# Redesigning an antibody Fv against ISG20L2

The target was the exonuclease domain of human ISG20L2 (UniProt Q9H9L3).

Target sequence: PRKMVAIDCEMVGTGPKGHVSSLARCSIVNYNGDVLYDEYILPPCHIVDYRTRWSGIRKQHMVNATPFKIARGQILKILTGKIVVGHAIHNDFKALQYFHPKSLTRDTSHIPPLNRKADCPENATMSLKHLTKKLLNRDIQVGKSGHSSVEDAQATMELYKLVEVEWEEHLARNPP

Starting Fv, with heavy (HC) and light (LC) chains each numbered sequentially: VH: QVQLVQSGAEVKKPGASVKVSCKASGYTFTSYFMHWVRQAPGQGLEWVGWINPYSGDTFYAQKFRGRVTMTRDTSISTAYMELSRLRSDDTAVYYCARSGTYYYESGPRFDPWGRGTLVTVSS VL: QAVLTQPPSVSGAPGQRVTISCTGSSSDIGLGYDVHWYQQLPGTAPKLLIYDNSNRPSGVPDRFSGSKSGTSASLAITGLQAEDEADYYCQSYDYSLEGWVFGGGTQLTVL

All structures and binding effects here were computed rather than measured, and may be mistaken.

## Candidate 1

HC T58E + LC D34E + LC D52E was predicted to be neutral, faring as poorly as the starting Fv. Neither molecule had a reliable binding mode, so there were no contacts to interpret. The starting Fv remained the template, the design on which the next replacements were made.

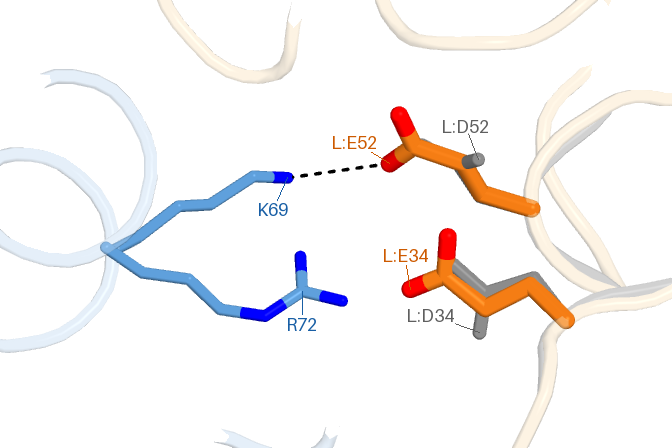
LC D52E and LC D34E near target Lys69 and Arg72, with the old binder overlaid on the new pose, old side chains gray, new ones orange and target residues blue. Each close-up shows one of several predicted models, with close polar atoms joined by dashes; only those that persist from model to model count as bonds in the text.

## Candidate 2

HC E105S left the Fv no more likely to bind, by the model. Removing this negative charge from CDR-H3 did not settle the antibody onto the target, and the template stayed as it was.

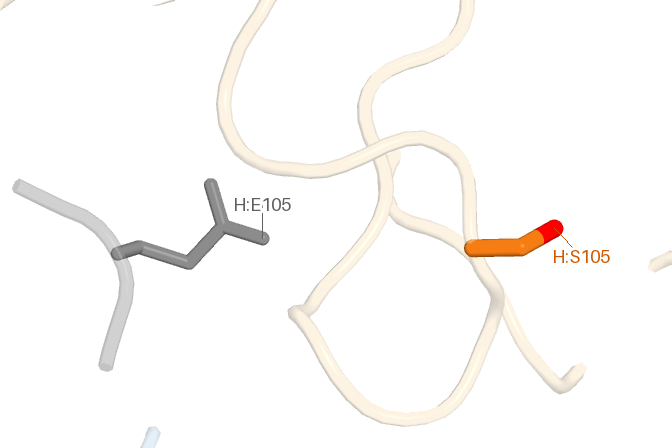
HC E105S, with the old binder overlaid on the new pose and no target residue close enough to draw.

## Candidate 3

HC G107A + LC Y95S was predicted to be strongly beneficial and became the template. The Fv now had a defined pose, yet neither HC Ala107 in CDR-H3 nor LC Ser95 in CDR-L3 touched the target consistently. The effect was presumably indirect: alanine restricts the backbone, and serine frees the space taken by a ring. This candidate could not separate the two.

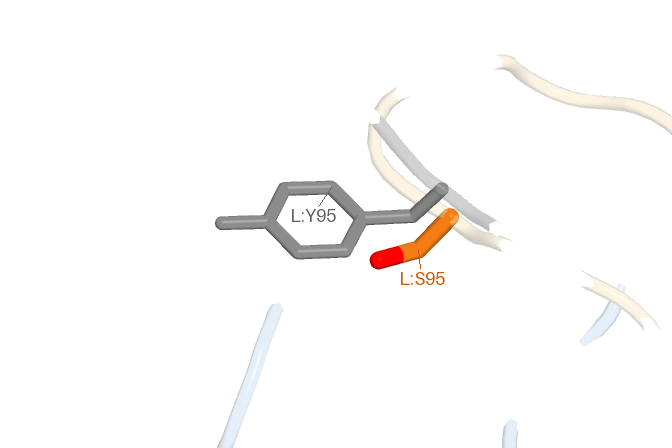
LC Y95S, with the old binder superposed on the new pose and no target residue in range.

## Candidate 4

HC D57L came out neutral in the prediction and was not kept. In CDR-H2, the aspartate had hydrogen-bonded to target Gln97, whereas leucine lay against target Phe68, Lys69 and Gln97, and HC Asn52 took up a hydrogen bond to Gln97. Elsewhere, HC Pro108 and LC Tyr33 lost target Phe99, and HC Ser106 lost target Lys102. The gains on one side may have been cancelled by losses on the other.

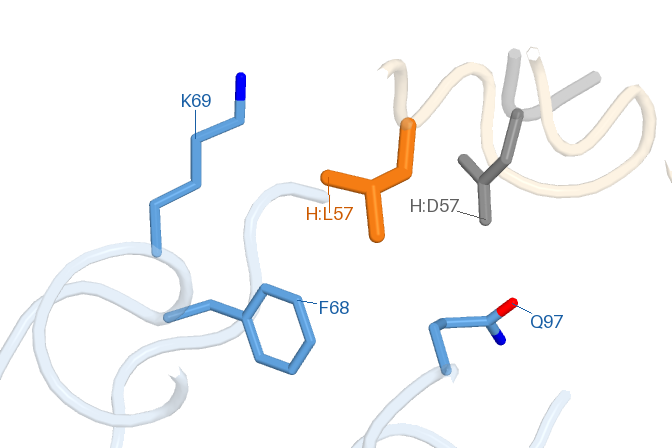
HC D57L beside target Phe68, Lys69 and Gln97.

## Candidate 5

With HC S55T, the model made the Fv more likely to bind, and the replacement was carried forward. Neither serine nor threonine kept a contact with the target, so the contacts did not explain the gain. A beta-branched residue may have steadied CDR-H2.

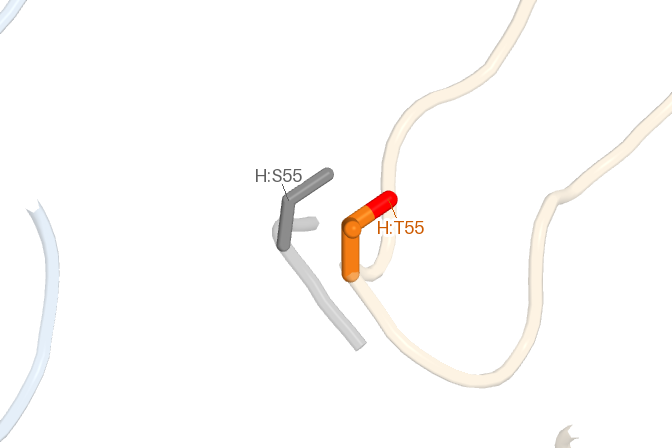
HC S55T, with no target residue near enough to show.

## Candidate 6

HC A107G + LC D34E was predicted to be neutral, leaving the template unchanged. HC residue 107 only grazed target Lys102 in either form. LC Asp34 had also grazed that lysine, while the longer glutamate packed against it and hydrogen-bonded to its backbone. HC Tyr103 exchanged target Lys94 for Ile89 and Thr105. That glycine could return without net cost suggested LC Ser95 had mattered more in candidate 3, although the glutamate could have masked a loss.

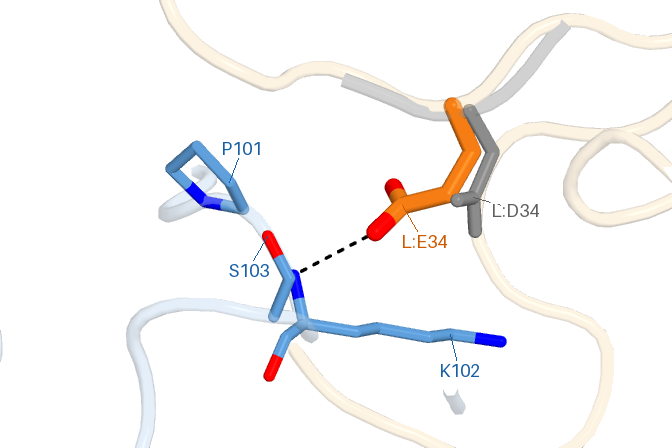
LC D34E with target Pro101, Lys102 and Ser103.

## Candidate 7

HC F33Y + HC D57F + HC T58E + HC S106K was predicted to be strongly deleterious and was discarded. In the template, HC Phe33 had rested on target Phe99, with HC Asp57 brushing target Gln97 and HC Ser106 brushing target Lys102. Afterwards the Fv could not be placed reliably. Repulsion between the new lysine and target Lys102 was plausible, but any of the four replacements could have contributed.

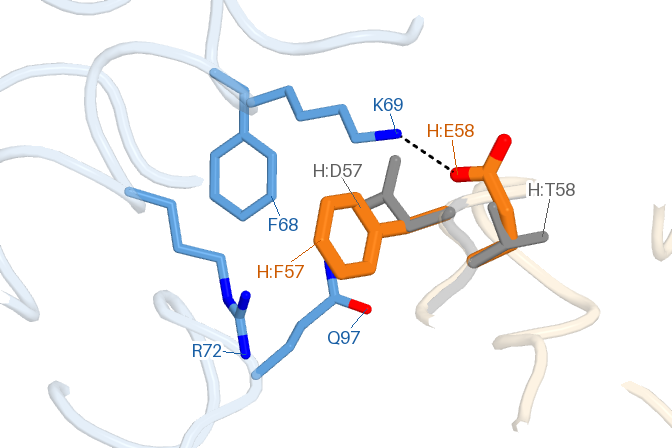
HC D57F and HC T58E near target Phe68, Lys69, Arg72 and Gln97, with the old binder overlaid on the new pose.

## Candidate 8

LC D34E + LC N55E made binding less likely, by the model, and was dropped. LC Glu34 turned a marginal contact with target Lys102 into packing and a salt bridge, while LC residue 55 had no lasting contact before or after. Because LC D34E had been tolerated in candidate 6, suspicion fell on LC Glu55, though the contacts offered no mechanism. A new salt bridge did not guarantee a better design.

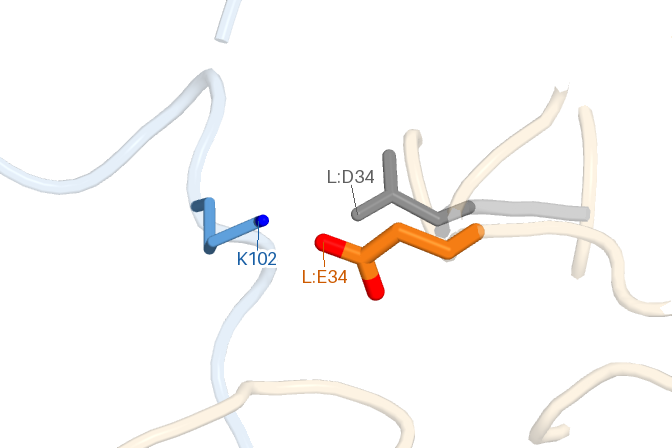
LC D34E next to target Lys102.

## Candidate 9

The prediction for HC F33Y + HC T55S was strongly deleterious, and the template stood. HC Phe33 had packed against target Phe99, but the tyrosine found no stable partner. HC Ser55 reached target Val20, yet it undid the favorable replacement of candidate 5. Both that reversal and the lost aromatic contact may have been costly.

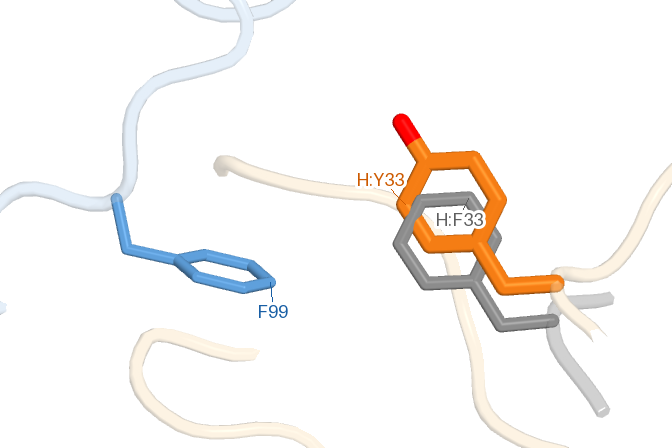
HC F33Y with target Phe99.

## Candidate 10

HC F33Y + HC D57F + HC T58E + HC A107G was predicted to be beneficial and became the template. The pose shifted. Where HC Asp57 had hardly reached target Gln97, phenylalanine lay against target Phe68, Lys69 and Arg72, whose ring and long cationic side chains suit an aromatic partner. HC Glu58 just reached target Lys69, and HC Gly107 grazed target Phe99.

HC residue 33 moved from target Phe99 to Gln97, joined there by HC Trp50 and HC Asn52, while LC Tyr33 let go of target Phe99. This design differed from candidate 7 only at HC positions 106 and 107, so the earlier failure probably came from the lysine, or from a need for glycine in this pose.

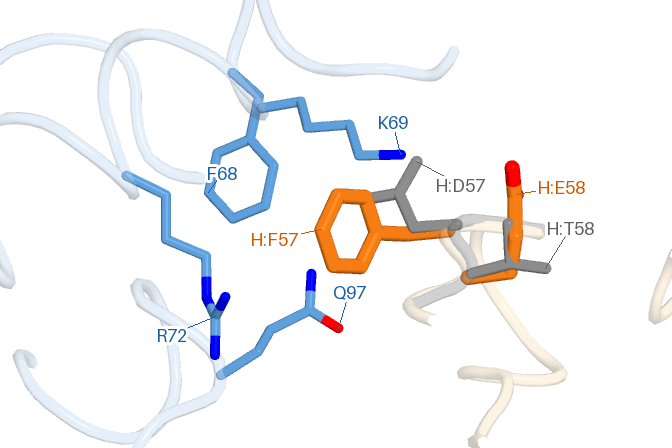
HC D57F and HC T58E with target Phe68, Lys69, Arg72 and Gln97, the old binder superposed on the new pose.

## Candidate 11

By the model, HC Y33F + LC D34E + LC D52E was about as likely to bind as the template, and it was not adopted. HC Phe33 kept target Gln97 and added Phe99. LC Glu34 hydrogen-bonded to the backbone of target Lys102, and LC Glu52 preserved the aspartate's salt bridge to that lysine. Perhaps offsetting the gains, HC Tyr54 left target Gly15 and Pro16, and HC Thr55 left target Cys45.

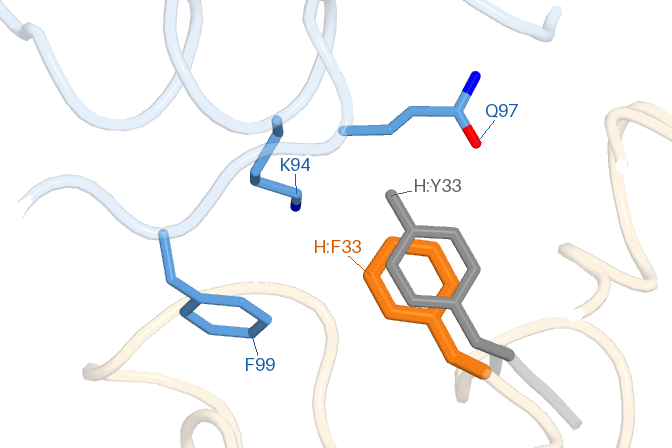
HC Y33F among target Lys94, Gln97 and Phe99.

## Candidate 12

HC T101E + HC Y102L was predicted to be strongly deleterious and was set aside. HC Glu101 formed a salt bridge with target Lys94, which threonine had only brushed. However, HC Tyr102 had covered target His90 and Lys94, and leucine retained only the lysine. HC Tyr33 and HC Trp50 also came away from target Gln97. The charge pair apparently could not make up for the disturbed aromatic packing, though neither replacement was tested alone.

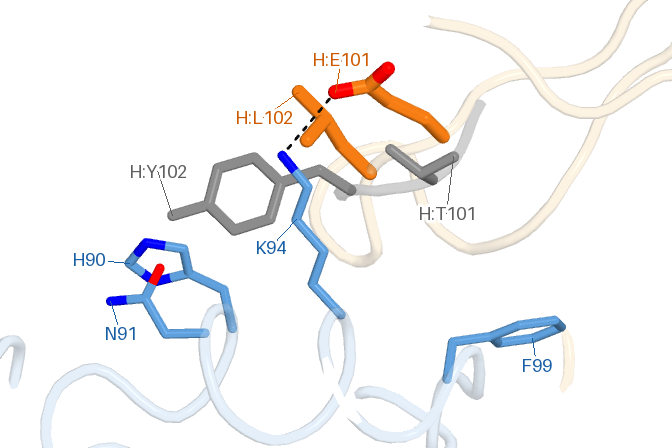
HC Y102L and HC T101E with target His90, Asn91, Lys94 and Phe99.

## Candidate 13

HC F57D + HC E105D + LC W100F left the Fv far less likely to bind, by the model, and was rejected. HC Asp57 hydrogen-bonded to target Gln97 but gave up Phe68, Lys69 and Arg72. The pose shifted, and HC Tyr54 and HC Thr55 lost packing too. HC residue 105 still had no consistent contact, while LC Phe100 gained one with target Phe99. Losing the ring at HC 57 seemed the likeliest cause, without being isolated.

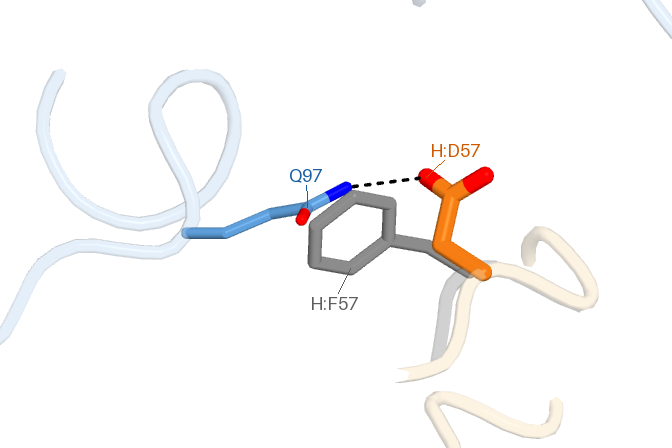
HC F57D near target Gln97, with the old binder overlaid on the new pose.

## Candidate 14

HC F59W + LC D34E + LC D52E was predicted to be beneficial, and all three entered the template. Like the phenylalanine before it, HC Trp59 packed against target Lys69, and HC Phe57 now reached target Gln97 as well. LC Glu34 gained packing and a backbone hydrogen bond at target Lys102, where LC Glu52 maintained the salt bridge.

The same LC pair had been neutral alongside HC Y33F in candidate 11. That pointed to the tryptophan, whose broad, electron-rich ring suits a lysine, although retaining HC Tyr33 may also have mattered.

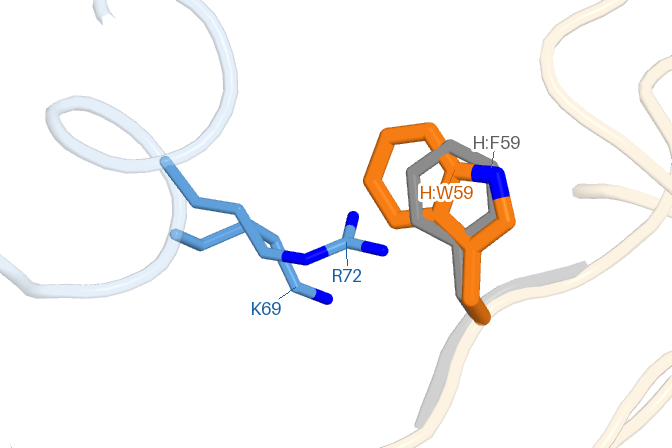
HC F59W beside target Lys69 and Arg72.

## Candidate 15

The model found HC T101Q + LC E34L deleterious, so neither was kept. HC Thr101 had packed against target Lys94, whereas glutamine only skimmed Lys94 and Phe99. LC Leu34 still lay against target Lys102, but its side chain could not hydrogen-bond to the backbone or complement the charge. Either loss could have accounted for the decline.

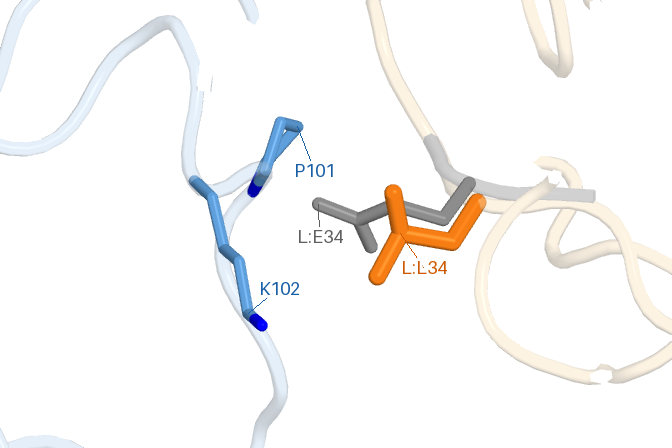
LC E34L with target Pro101 and Lys102.

## Candidate 16

HC W50T + HC Y103L + LC Y33L was predicted to be strongly deleterious and was not retained. HC Trp50 had packed against target Gln97. HC Tyr103 had contacted target Phe99 and Lys102 and hydrogen-bonded to the His100 backbone, while LC Tyr33 had hydrogen-bonded to target Tyr98 and rested on Tyr98 and Pro101. Without these rings no dependable pose remained, suggesting that at least one was an anchor.

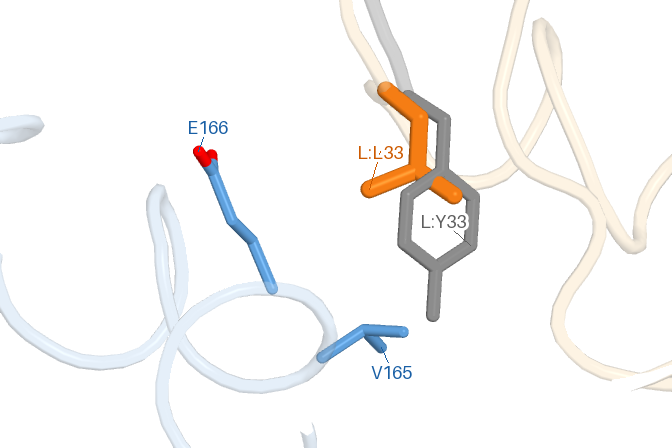
LC Y33L near target Val165 and Glu166, with the old binder superposed on the new pose.

## The resulting design

Candidate 14 was the best overall and, by the model, far more likely to bind than the starting Fv. It carried HC F33Y + HC S55T + HC D57F + HC T58E + HC F59W + LC D34E + LC D52E + LC Y95S, with HC 107 back at glycine.

Final sequence: VH: QVQLVQSGAEVKKPGASVKVSCKASGYTFTSYYMHWVRQAPGQGLEWVGWINPYTGFEWYAQKFRGRVTMTRDTSISTAYMELSRLRSDDTAVYYCARSGTYYYESGPRFDPWGRGTLVTVSS VL: QAVLTQPPSVSGAPGQRVTISCTGSSSDIGLGYEVHWYQQLPGTAPKLLIYENSNRPSGVPDRFSGSKSGTSASLAITGLQAEDEADYYCQSYDSSLEGWVFGGGTQLTVL

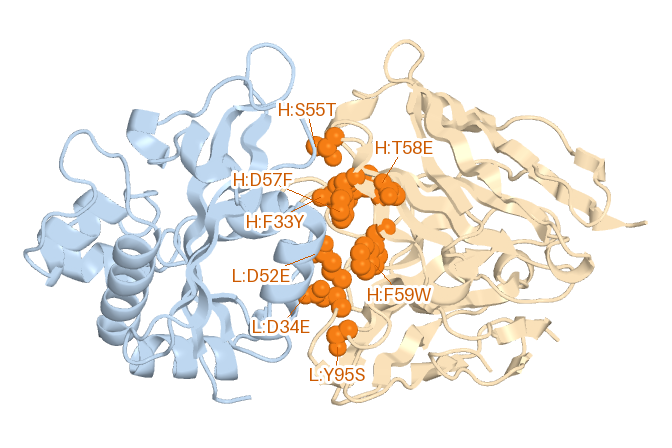
The whole final complex, with the target pale blue, the binder pale orange and side chains that differ from the start as orange spheres.

## What this target wants from a binder

The predictions favored aromatic side chains around the target stretch from Gln97 to Lys102, supplied by HC Tyr33, HC Trp50, HC Tyr103 and LC Tyr33, with HC Asn52 hydrogen-bonding to Gln97. The target patch of Phe68, Lys69 and Arg72 was best met by rings at HC 57 and 59, with HC Glu58 pairing with Lys69. HC Thr101, Tyr102 and Tyr104 together covered target His90 and Lys94, and acids at LC 34 and 52 complemented target Lys102. HC Thr55 and probably LC Ser95 were favored without an evident contact to explain it.

The predictions disfavored combinations that stripped rings from HC 50, 57, 102 or 103 or LC 33, lengthened HC Thr101, or restored serine at HC 55. The same went for those placing lysine at HC 106, leucine at LC 34 or glutamate at LC 55. Each of these came with other replacements, so the individual cautions remain inferences. On the whole, the model preferred keeping broad aromatic packing to trading it for a salt bridge or hydrogen bond.